# Nanobody variants against Oceanospirillales YfcL

Target, the YfcL protein from Oceanospirillales (possibly a single domain of it): MNPYQQQADSLYNHLITMESGAEPEQLFLCSYLLGHISLASAEQGDTAEQFDQQVEHSLNDAFKVDKLSEQDISDIRSLWHTLTETHT

Starting nanobody (VHH): EVQVVESGGGLVQPGGSLRLSCAASGFTFSPSIIIMAWYRQAPGNQHERVAIIFDDDRTSYPDSVKGRFTISRDNAKNTGYLQMNSLKSEDTAVYYCARLDVLRGRRADFFYWGQGTQVTVSS

Backbone model:
Amino acid sequence: MNPYQQQADSLYNHLITMESGAEPEQLFLCSYLLGHISLASAEQGDTAEQFDQQVEHSLNDAFKVDKLSEQDISDIRSLWHTLTETHT
Amino acid sequence: EVQVVESGGGLVQPGGSLRLSCAASGFTFSPSIIIMAWYRQAPGNQHERVAIIFDDDRTSYPDSVKGRFTISRDNAKNTGYLQMNSLKSEDTAVYYCARLDVLRGRRADFFYWGQGTQVTVSS
């Protein structure tokens, strides 16, 4: 299996699991991040690192145009870092 | 094509009230989870989330508006509302409605923003 797609599937499944038990604020953060994971899954790549970088690129672009608060952005970045640190 | 449109903004004196509406239309799917929020931006400031309502009707507000603002919705009408009471000059901003539709699957989370409605609190 392609490591890029394996990383996409792994992070997606982890977030879906987190959503099922999430408090309201966590549900919002998980849902936002899932959207960007889905976008990155449609791109091509070879490695898990390339997948993570594609998601980070997608998030950085979105933060420039979305009307999210600074707290929202900080919380989404924190969730992303936690997620990628636990899947090595 | 899904559209989100805010209404109900205007000029009001300090201590006054306004009710904003957020109408969504154009759906071609039935999302599993619907989350609605209100954000605002005053000139020169970053966006601030002032209310959020989740699929189970739980709500959250920042301290700056807690007790004064109330978010609600009518899912049958695809409409959200923001009741704003005891308005202060600091509440002057463009208010944006946000809607997040969550569908299970890899391609299905949609985040929609309205064009905004101006609220001005001035004596």

The modelled site was largely helical. Binder residues I35 (CDR1), I52 (CDR2), L100 and F111 (both CDR3) surrounded target F28. CDR2 also reached target E23 to E25, while the nanobody framework lay against the stretch from target D66 to D72. Numbering is sequential along each chain and follows no antibody scheme.

All structures and binding outcomes here are computed predictions, with no affinity measurements behind them. The starting nanobody served as the first working design.

## Trial 1: F54D and R58D

Two CDR2 residues became aspartate: F54, which lay against target P24 and E25, and R58, which touched P24 and formed a salt bridge with E23. Predicted binding was stronger, and both mutations entered the working design.

D54 contacted target P24 and L27, while D58 kept only P24. Binder I52 also gained P24, and binder D109 hydrogen-bonded to the backbone of target G35. The shorter side chains may have let the binder settle closer, but neither mutation could be credited alone.

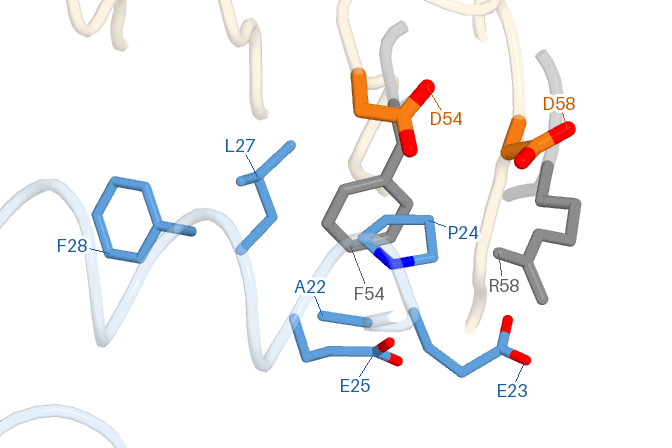
F54D and R58D near target E23, P24, E25 and L27, with old side chains in gray, new ones in orange and target residues in blue. Dashes in these pictures mark polar contacts in a single prediction; only those that persist from model to model count as bonds in the text.

## Trial 2: F111W

In CDR3, F111 contacted target F28, Y32, D66 and L68. Its replacement by tryptophan scored far below the working design, and no reliable binding pose emerged. The larger ring system probably did not fit between the target's helix and loop.

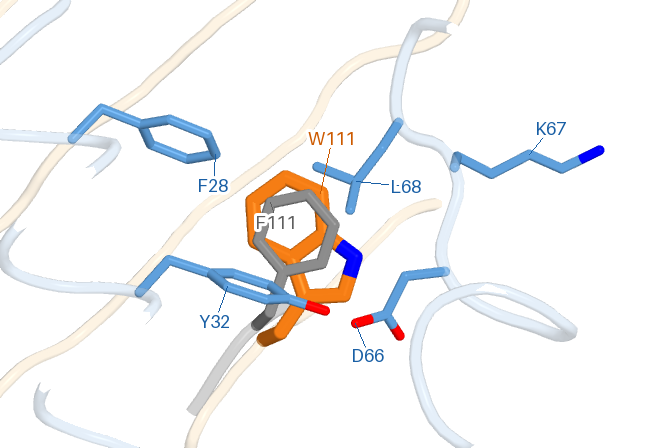
F111W, overlaid on the earlier pose, with target F28, Y32, D66 and L68.

## Trial 3: D54L and S60Y

Leucine replaced binder D54, which touched target P24 and L27, and tyrosine replaced binder S60, which hydrogen-bonded to target E25. This CDR2 pair was predicted to weaken binding greatly. The binder could not be placed with confidence. Added bulk or loss of the serine hydrogen bond could have been responsible.

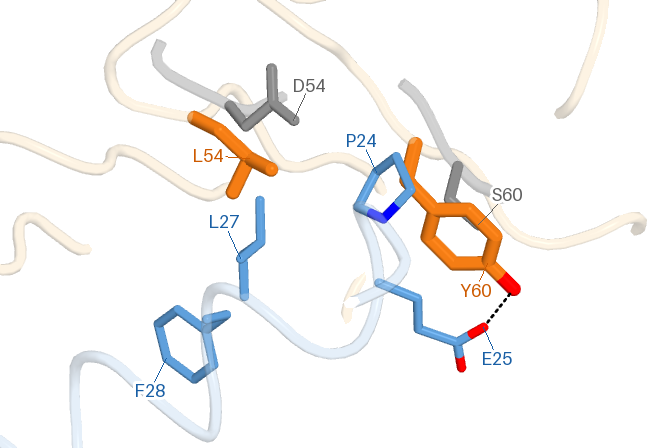
D54L and S60Y beside target P24, E25, L27 and F28.

## Trial 4: L100E and V102T

Both mutations put polar side chains into CDR3, where L100 had rested on target F28 and S31 and V102 had grazed S31. Predicted binding was much weaker, with no dependable pose. Burying a glutamate charge against an aromatic ring was a plausible cost, although V102T was not tested separately.

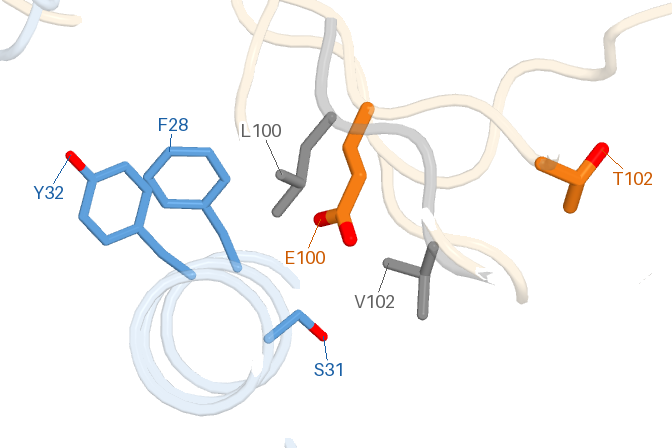
L100E and V102T, superimposed on the earlier pose, with target F28, S31 and Y32.

## Trial 5: I52Y

Tyrosine was introduced at CDR2 residue I52, which sat against target P24, E25 and F28. The variant was far inferior by the score, and its binding geometry was uncertain. The space beside target F28 appeared to suit a compact aliphatic group better than a long aromatic one.

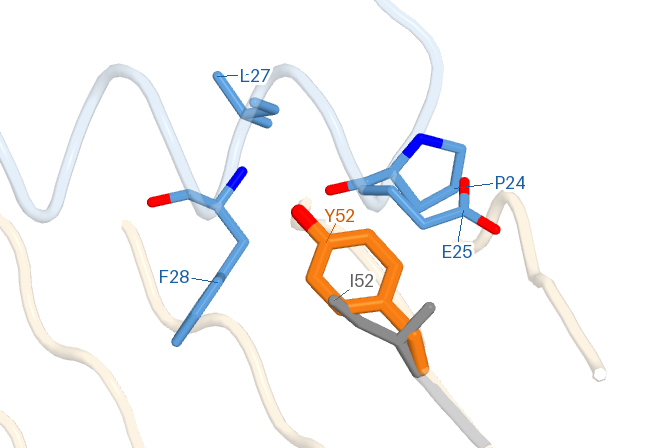
I52Y, laid onto the earlier pose, with target P24, E25, L27 and F28.

## Trial 6: I35L and S60N

Binder I35, in contact with target L27 and F28, became leucine, and binder S60, the partner of target E25, became asparagine. The variant was predicted to bind far more weakly and gave no trustworthy pose. Leucine branches differently from isoleucine, and asparagine reaches farther than serine, so either seemingly mild change could have disturbed a close fit.

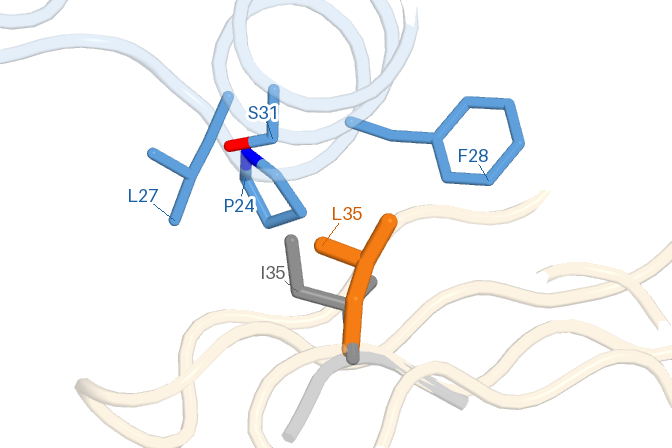
I35L, overlaid on the earlier pose, with target P24, L27, F28 and S31.

## Trial 7: I52Y and V102L

Tyrosine again replaced I52 next to target P24, E25 and F28, now with leucine in place of V102, which lightly touched target S31. The pair scored far below the working design. No reliable complex was obtained. I52Y had behaved similarly alone, so it probably sufficed to explain the result.

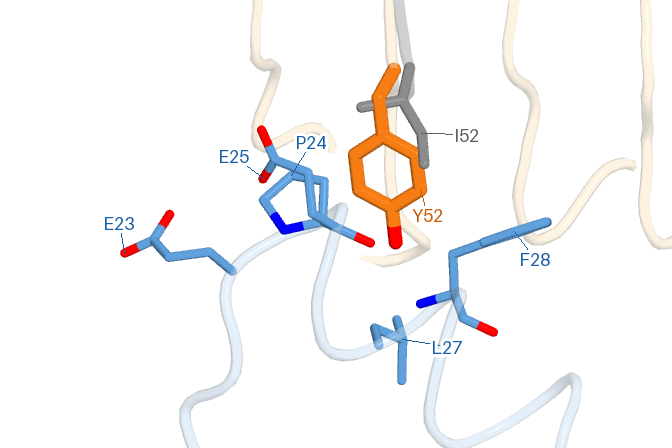
I52Y, superimposed on the earlier pose, among target E23, P24, E25, L27 and F28.

## Trial 8: D54Y

Binder D54, adjoining target P24 and L27, was mutated to tyrosine. The change was predicted to weaken binding sharply and left the pose uncertain. A small polar residue seemed preferable here, but size was an incomplete explanation, because the starting design had accommodated phenylalanine.

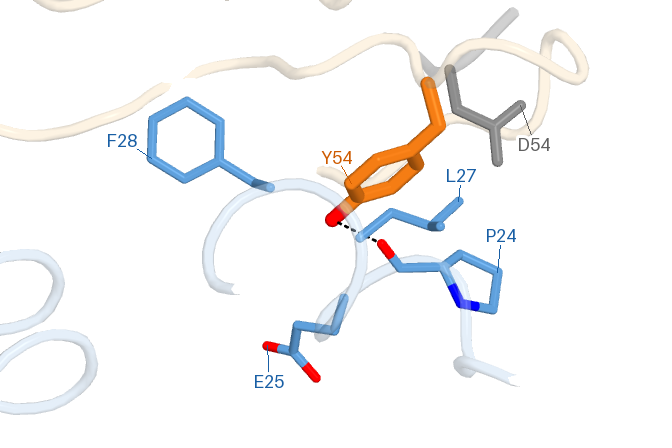
D54Y with target P24, E25, L27 and F28.

## Trial 9: D58W

Tryptophan replaced CDR2 residue D58, whose contact was with target P24. Predicted binding was weaker. Despite its size, W58 only brushed P24, suggesting that the ring added hydrophobic surface without finding a place to bury it.

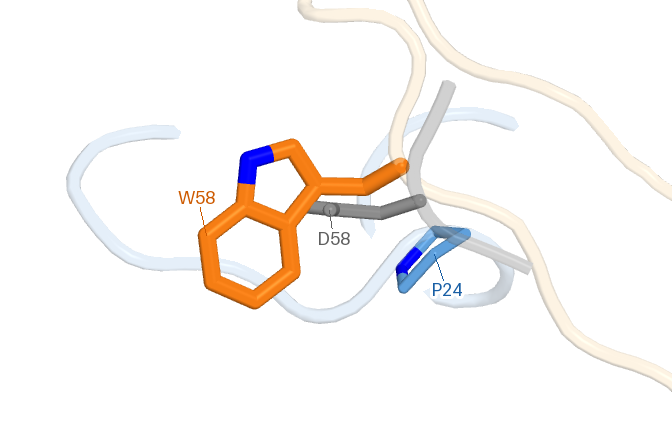
D58W next to target P24.

## Trial 10: D54F and R107G

Binder D54, beside target P24 and L27, reverted to phenylalanine. Glycine replaced CDR3 residue R107, which formed a salt bridge with target D9, lay against Y12 and made a backbone hydrogen bond to S38. The variant was inferior by the score.

F54 contacted target P24 and E25, and G107 scarcely reached S38. Binder R49 gained a salt bridge with target E25, but binder I52 and D58 both lost P24. The cost could have arisen in either loop.

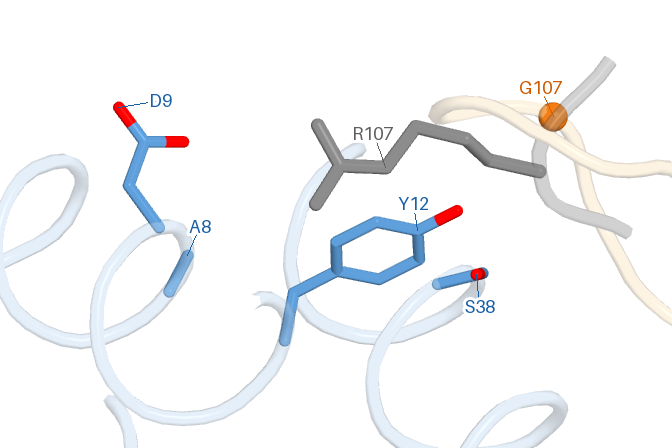
R107G with target A8, D9, Y12 and S38.

## Trial 11: D54Y and L100N

Tyrosine at D54, which touched target P24 and L27, was combined with asparagine at L100, which touched target F28 and S31. The variant was predicted to bind much more weakly and could not be positioned reliably. Because D54Y alone had a similar effect, the trial said little about L100N.

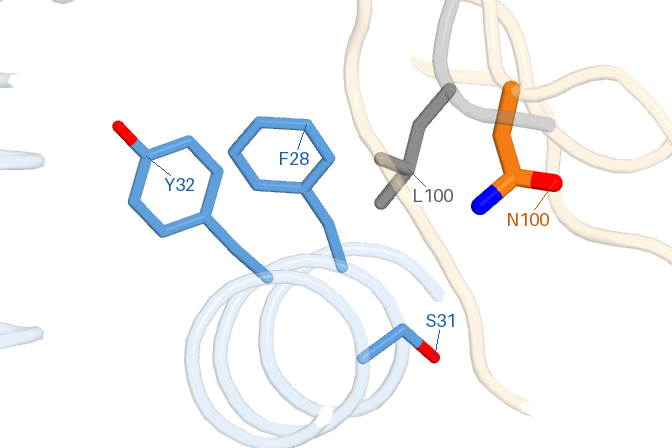
L100N, laid onto the earlier pose, with target F28, S31 and Y32.

## Trial 12: D109A

Alanine replaced CDR3 residue D109, which lay against target G35 and hydrogen-bonded to its backbone. The mutation was predicted to strengthen binding and was carried into the working design.

A109 made only light contact with target S31 and G35. Stripping water from the aspartate may have cost more than its hydrogen bond returned. D109 had also been close to target E19 in the starting model, so relief of charge repulsion was another possibility.

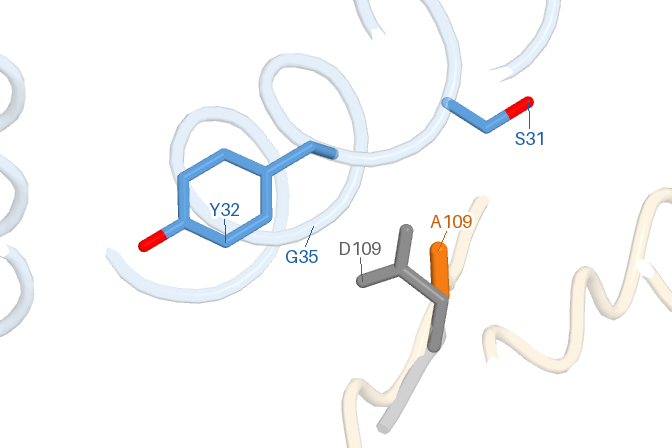
D109A beside target S31, Y32 and G35.

## Trial 13: R107N and F111N

Asparagine replaced both R107, which engaged target D9, Y12 and S38, and F111, which contacted target F28, Y32, D66 and L68. Predicted binding was essentially unchanged, and the working design was retained.

N107 touched and hydrogen-bonded to target Y12, while N111 kept only Y32. Neither the D9 salt bridge nor the aromatic ring at 111 appeared indispensable, although opposing effects could have cancelled.

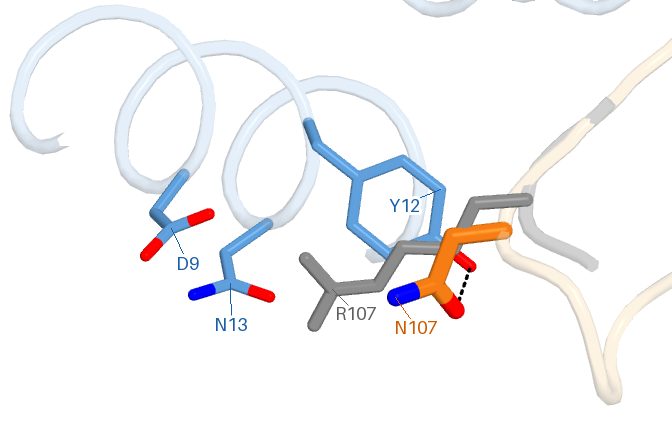
R107N with target D9, Y12 and N13.

## Trial 14: L100Y and R107K

Binder L100, now against target F28, S31 and Y32, became tyrosine. Binder R107, at target D9, Y12 and S38, became lysine. The pair scored far below the working design and yielded no credible pose. Since lysine preserved the charge and other replacements at 107 had retained a pose, crowding by Y100 was the likelier cause.

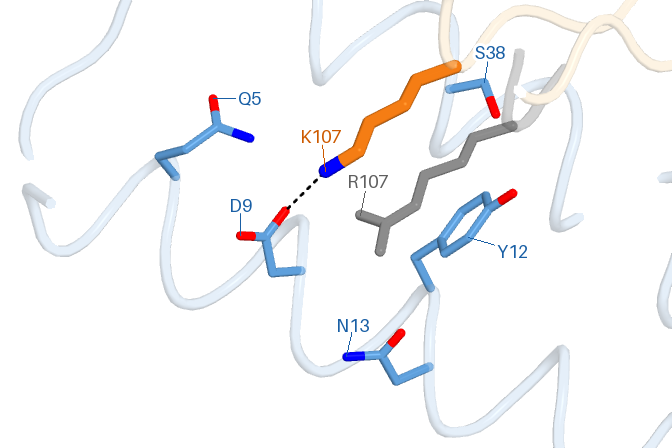
R107K near target Q5, D9, Y12, N13 and S38.

## Trial 15: S60H and L100Q

Histidine replaced S60, which hydrogen-bonded to target E25, and glutamine replaced L100, which adjoined target F28, S31 and Y32. Predicted binding was far weaker, and the arrangement of the complex was uncertain. A ring may have been too large at 60, or an amide too polar at 100.

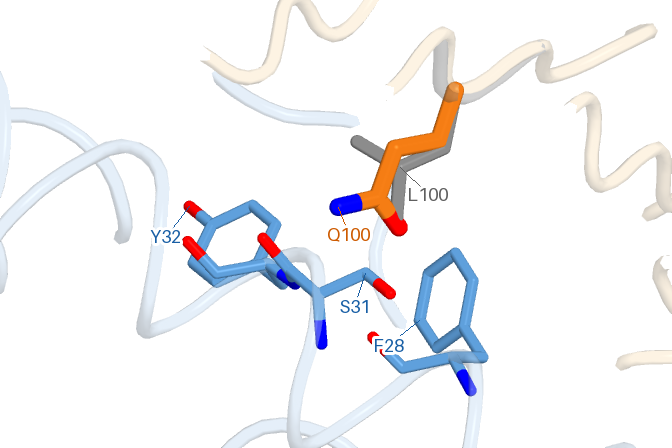
L100Q, overlaid on the earlier pose, with target F28, S31 and Y32.

## Trial 16: R107I and A109H

In CDR3, isoleucine replaced R107, the partner of target D9, Y12 and S38, and histidine replaced A109, which skimmed target S31 and G35. The variant was predicted to bind more weakly.

I107 only grazed target S38, while H109 pressed against S31, L34 and G35. Binder R106 took over the bonds to target D9 and S38, and binder R104 lost its salt bridge with target E19. This apparent loop rearrangement may have outweighed the histidine's added packing.

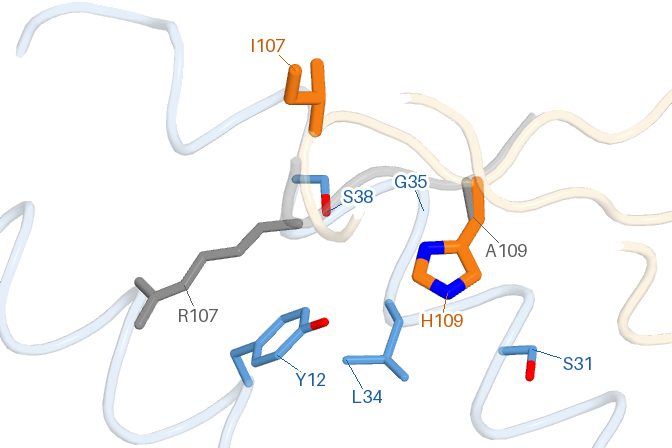
R107I and A109H, with the old binder laid onto the new pose, near target Y12, S31, L34, G35 and S38.

## Trial 17: I35V and D58S

Two binder side chains were shortened: I35, on target L27 and F28, and D58, on target P24. The variant scored below the working design. V35 and S58 kept the same partners, but binder L100 lost target Y32. Packing around target F28 may have loosened, though the two mutations were not separated.

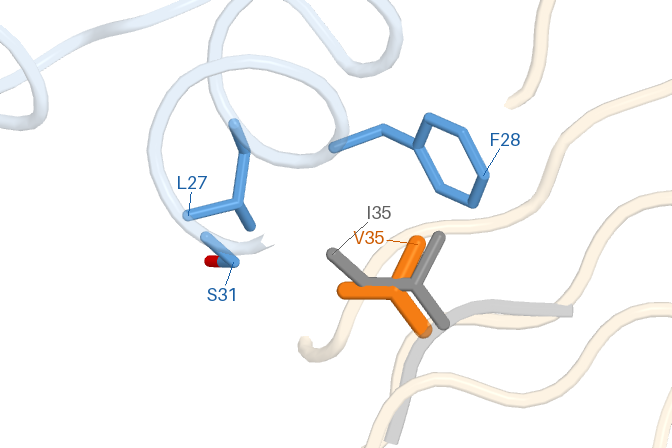
I35V beside target L27, F28 and S31.

## Trial 18: D58R and F111L

Binder D58, touching target P24, reverted to arginine, and leucine replaced F111 among target F28, Y32, D66 and L68. The variant was predicted to bind more tightly and became the working design.

R58 kept target P24 and hydrogen-bonded to the backbone of A22, while L111 retained target F28 and Y32. Arginine's reach, leucine's easier fit or both could have helped. The result also suggested that trial 1 had owed more to F54D than to R58D.

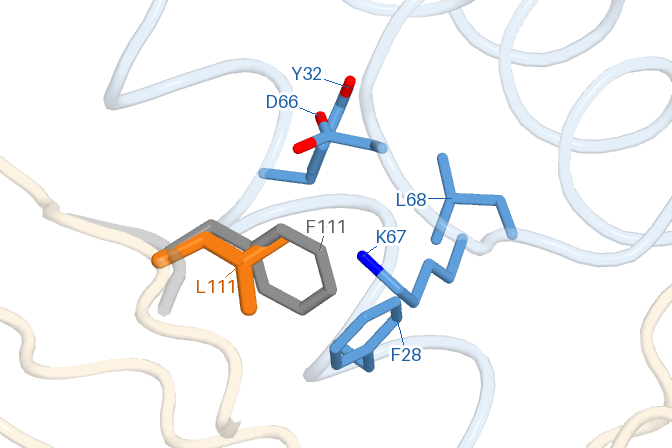
F111L with target F28, Y32, D66, K67 and L68.

## Trial 19: I52H and V102Q

Histidine replaced I52, which contacted target P24, E25 and F28, and glutamine replaced V102, which lightly touched target S31 and L34. The variant was far inferior by the score.

The pose shifted. H52 met target L27 and F28 and hydrogen-bonded to the F28 backbone, while Q102 had no consistent partner. Binder I35 lost target L27 and F28, and binder Y39 gave up its packing against D72 and met F28. A polar ring at 52 may have disrupted the hydrophobic core, although V102Q could have contributed.

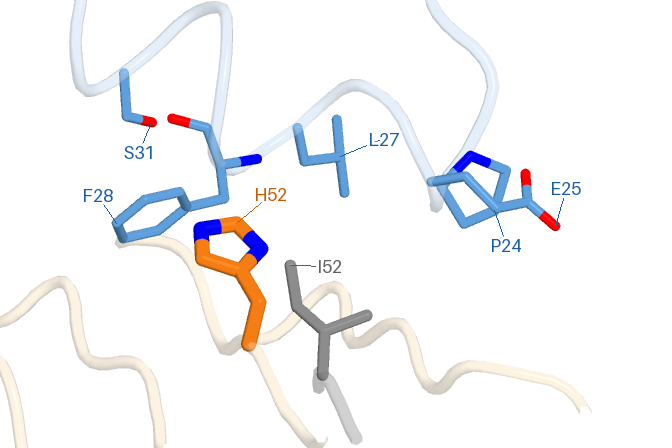
I52H among target P24, E25, L27, F28 and S31.

## Final design

The best design overall came from trial 18. It differed from the start by F54D, D109A and F111L, scored far above it and had a confidently predicted interface.

Final sequence: EVQVVESGGGLVQPGGSLRLSCAASGFTFSPSIIIMAWYRQAPGNQHERVAIIDDDDRTSYPDSVKGRFTISRDNAKNTGYLQMNSLKSEDTAVYYCARLDVLRGRRAAFLYWGQGTQVTVSS

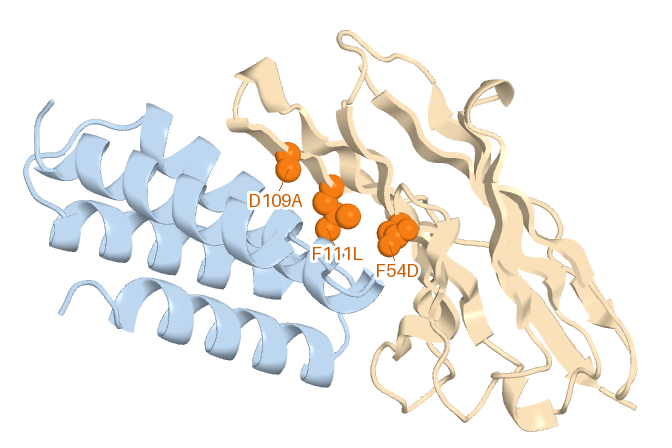
The whole final complex, with the target in pale blue, the binder in pale orange and the side chains changed by F54D, D109A and F111L as orange spheres.

## What the predictions favored

The predictions favored closely fitting aliphatic side chains around target F28 and its neighbors L27 and Y32: isoleucine at binder positions 35 and 52, and leucine at 100 and 111. Along target A22 to E25, the preferred combination was binder D54, R58 and S60, whose small hydroxyl side chain bonded to E25. At binder 109, facing target G35, alanine was superior to aspartate by the score.

Binder R104 and R107 paired with target E19 and D9, although R107 appeared replaceable in one combination. Framework residues Y39, Q46, H47, R49, Y96 and W113 covered target D66 to D72 but were never varied.

The clearest changes to avoid were I52Y, D54Y, F111W and, less severely, D58W, each of which weakened predicted binding alone. Replacements of I35, S60 or L100 also always scored below the working design, but were tested only in pairs. Overall, the predictions favored preserving the fit around target F28 over adding bulk or polarity there.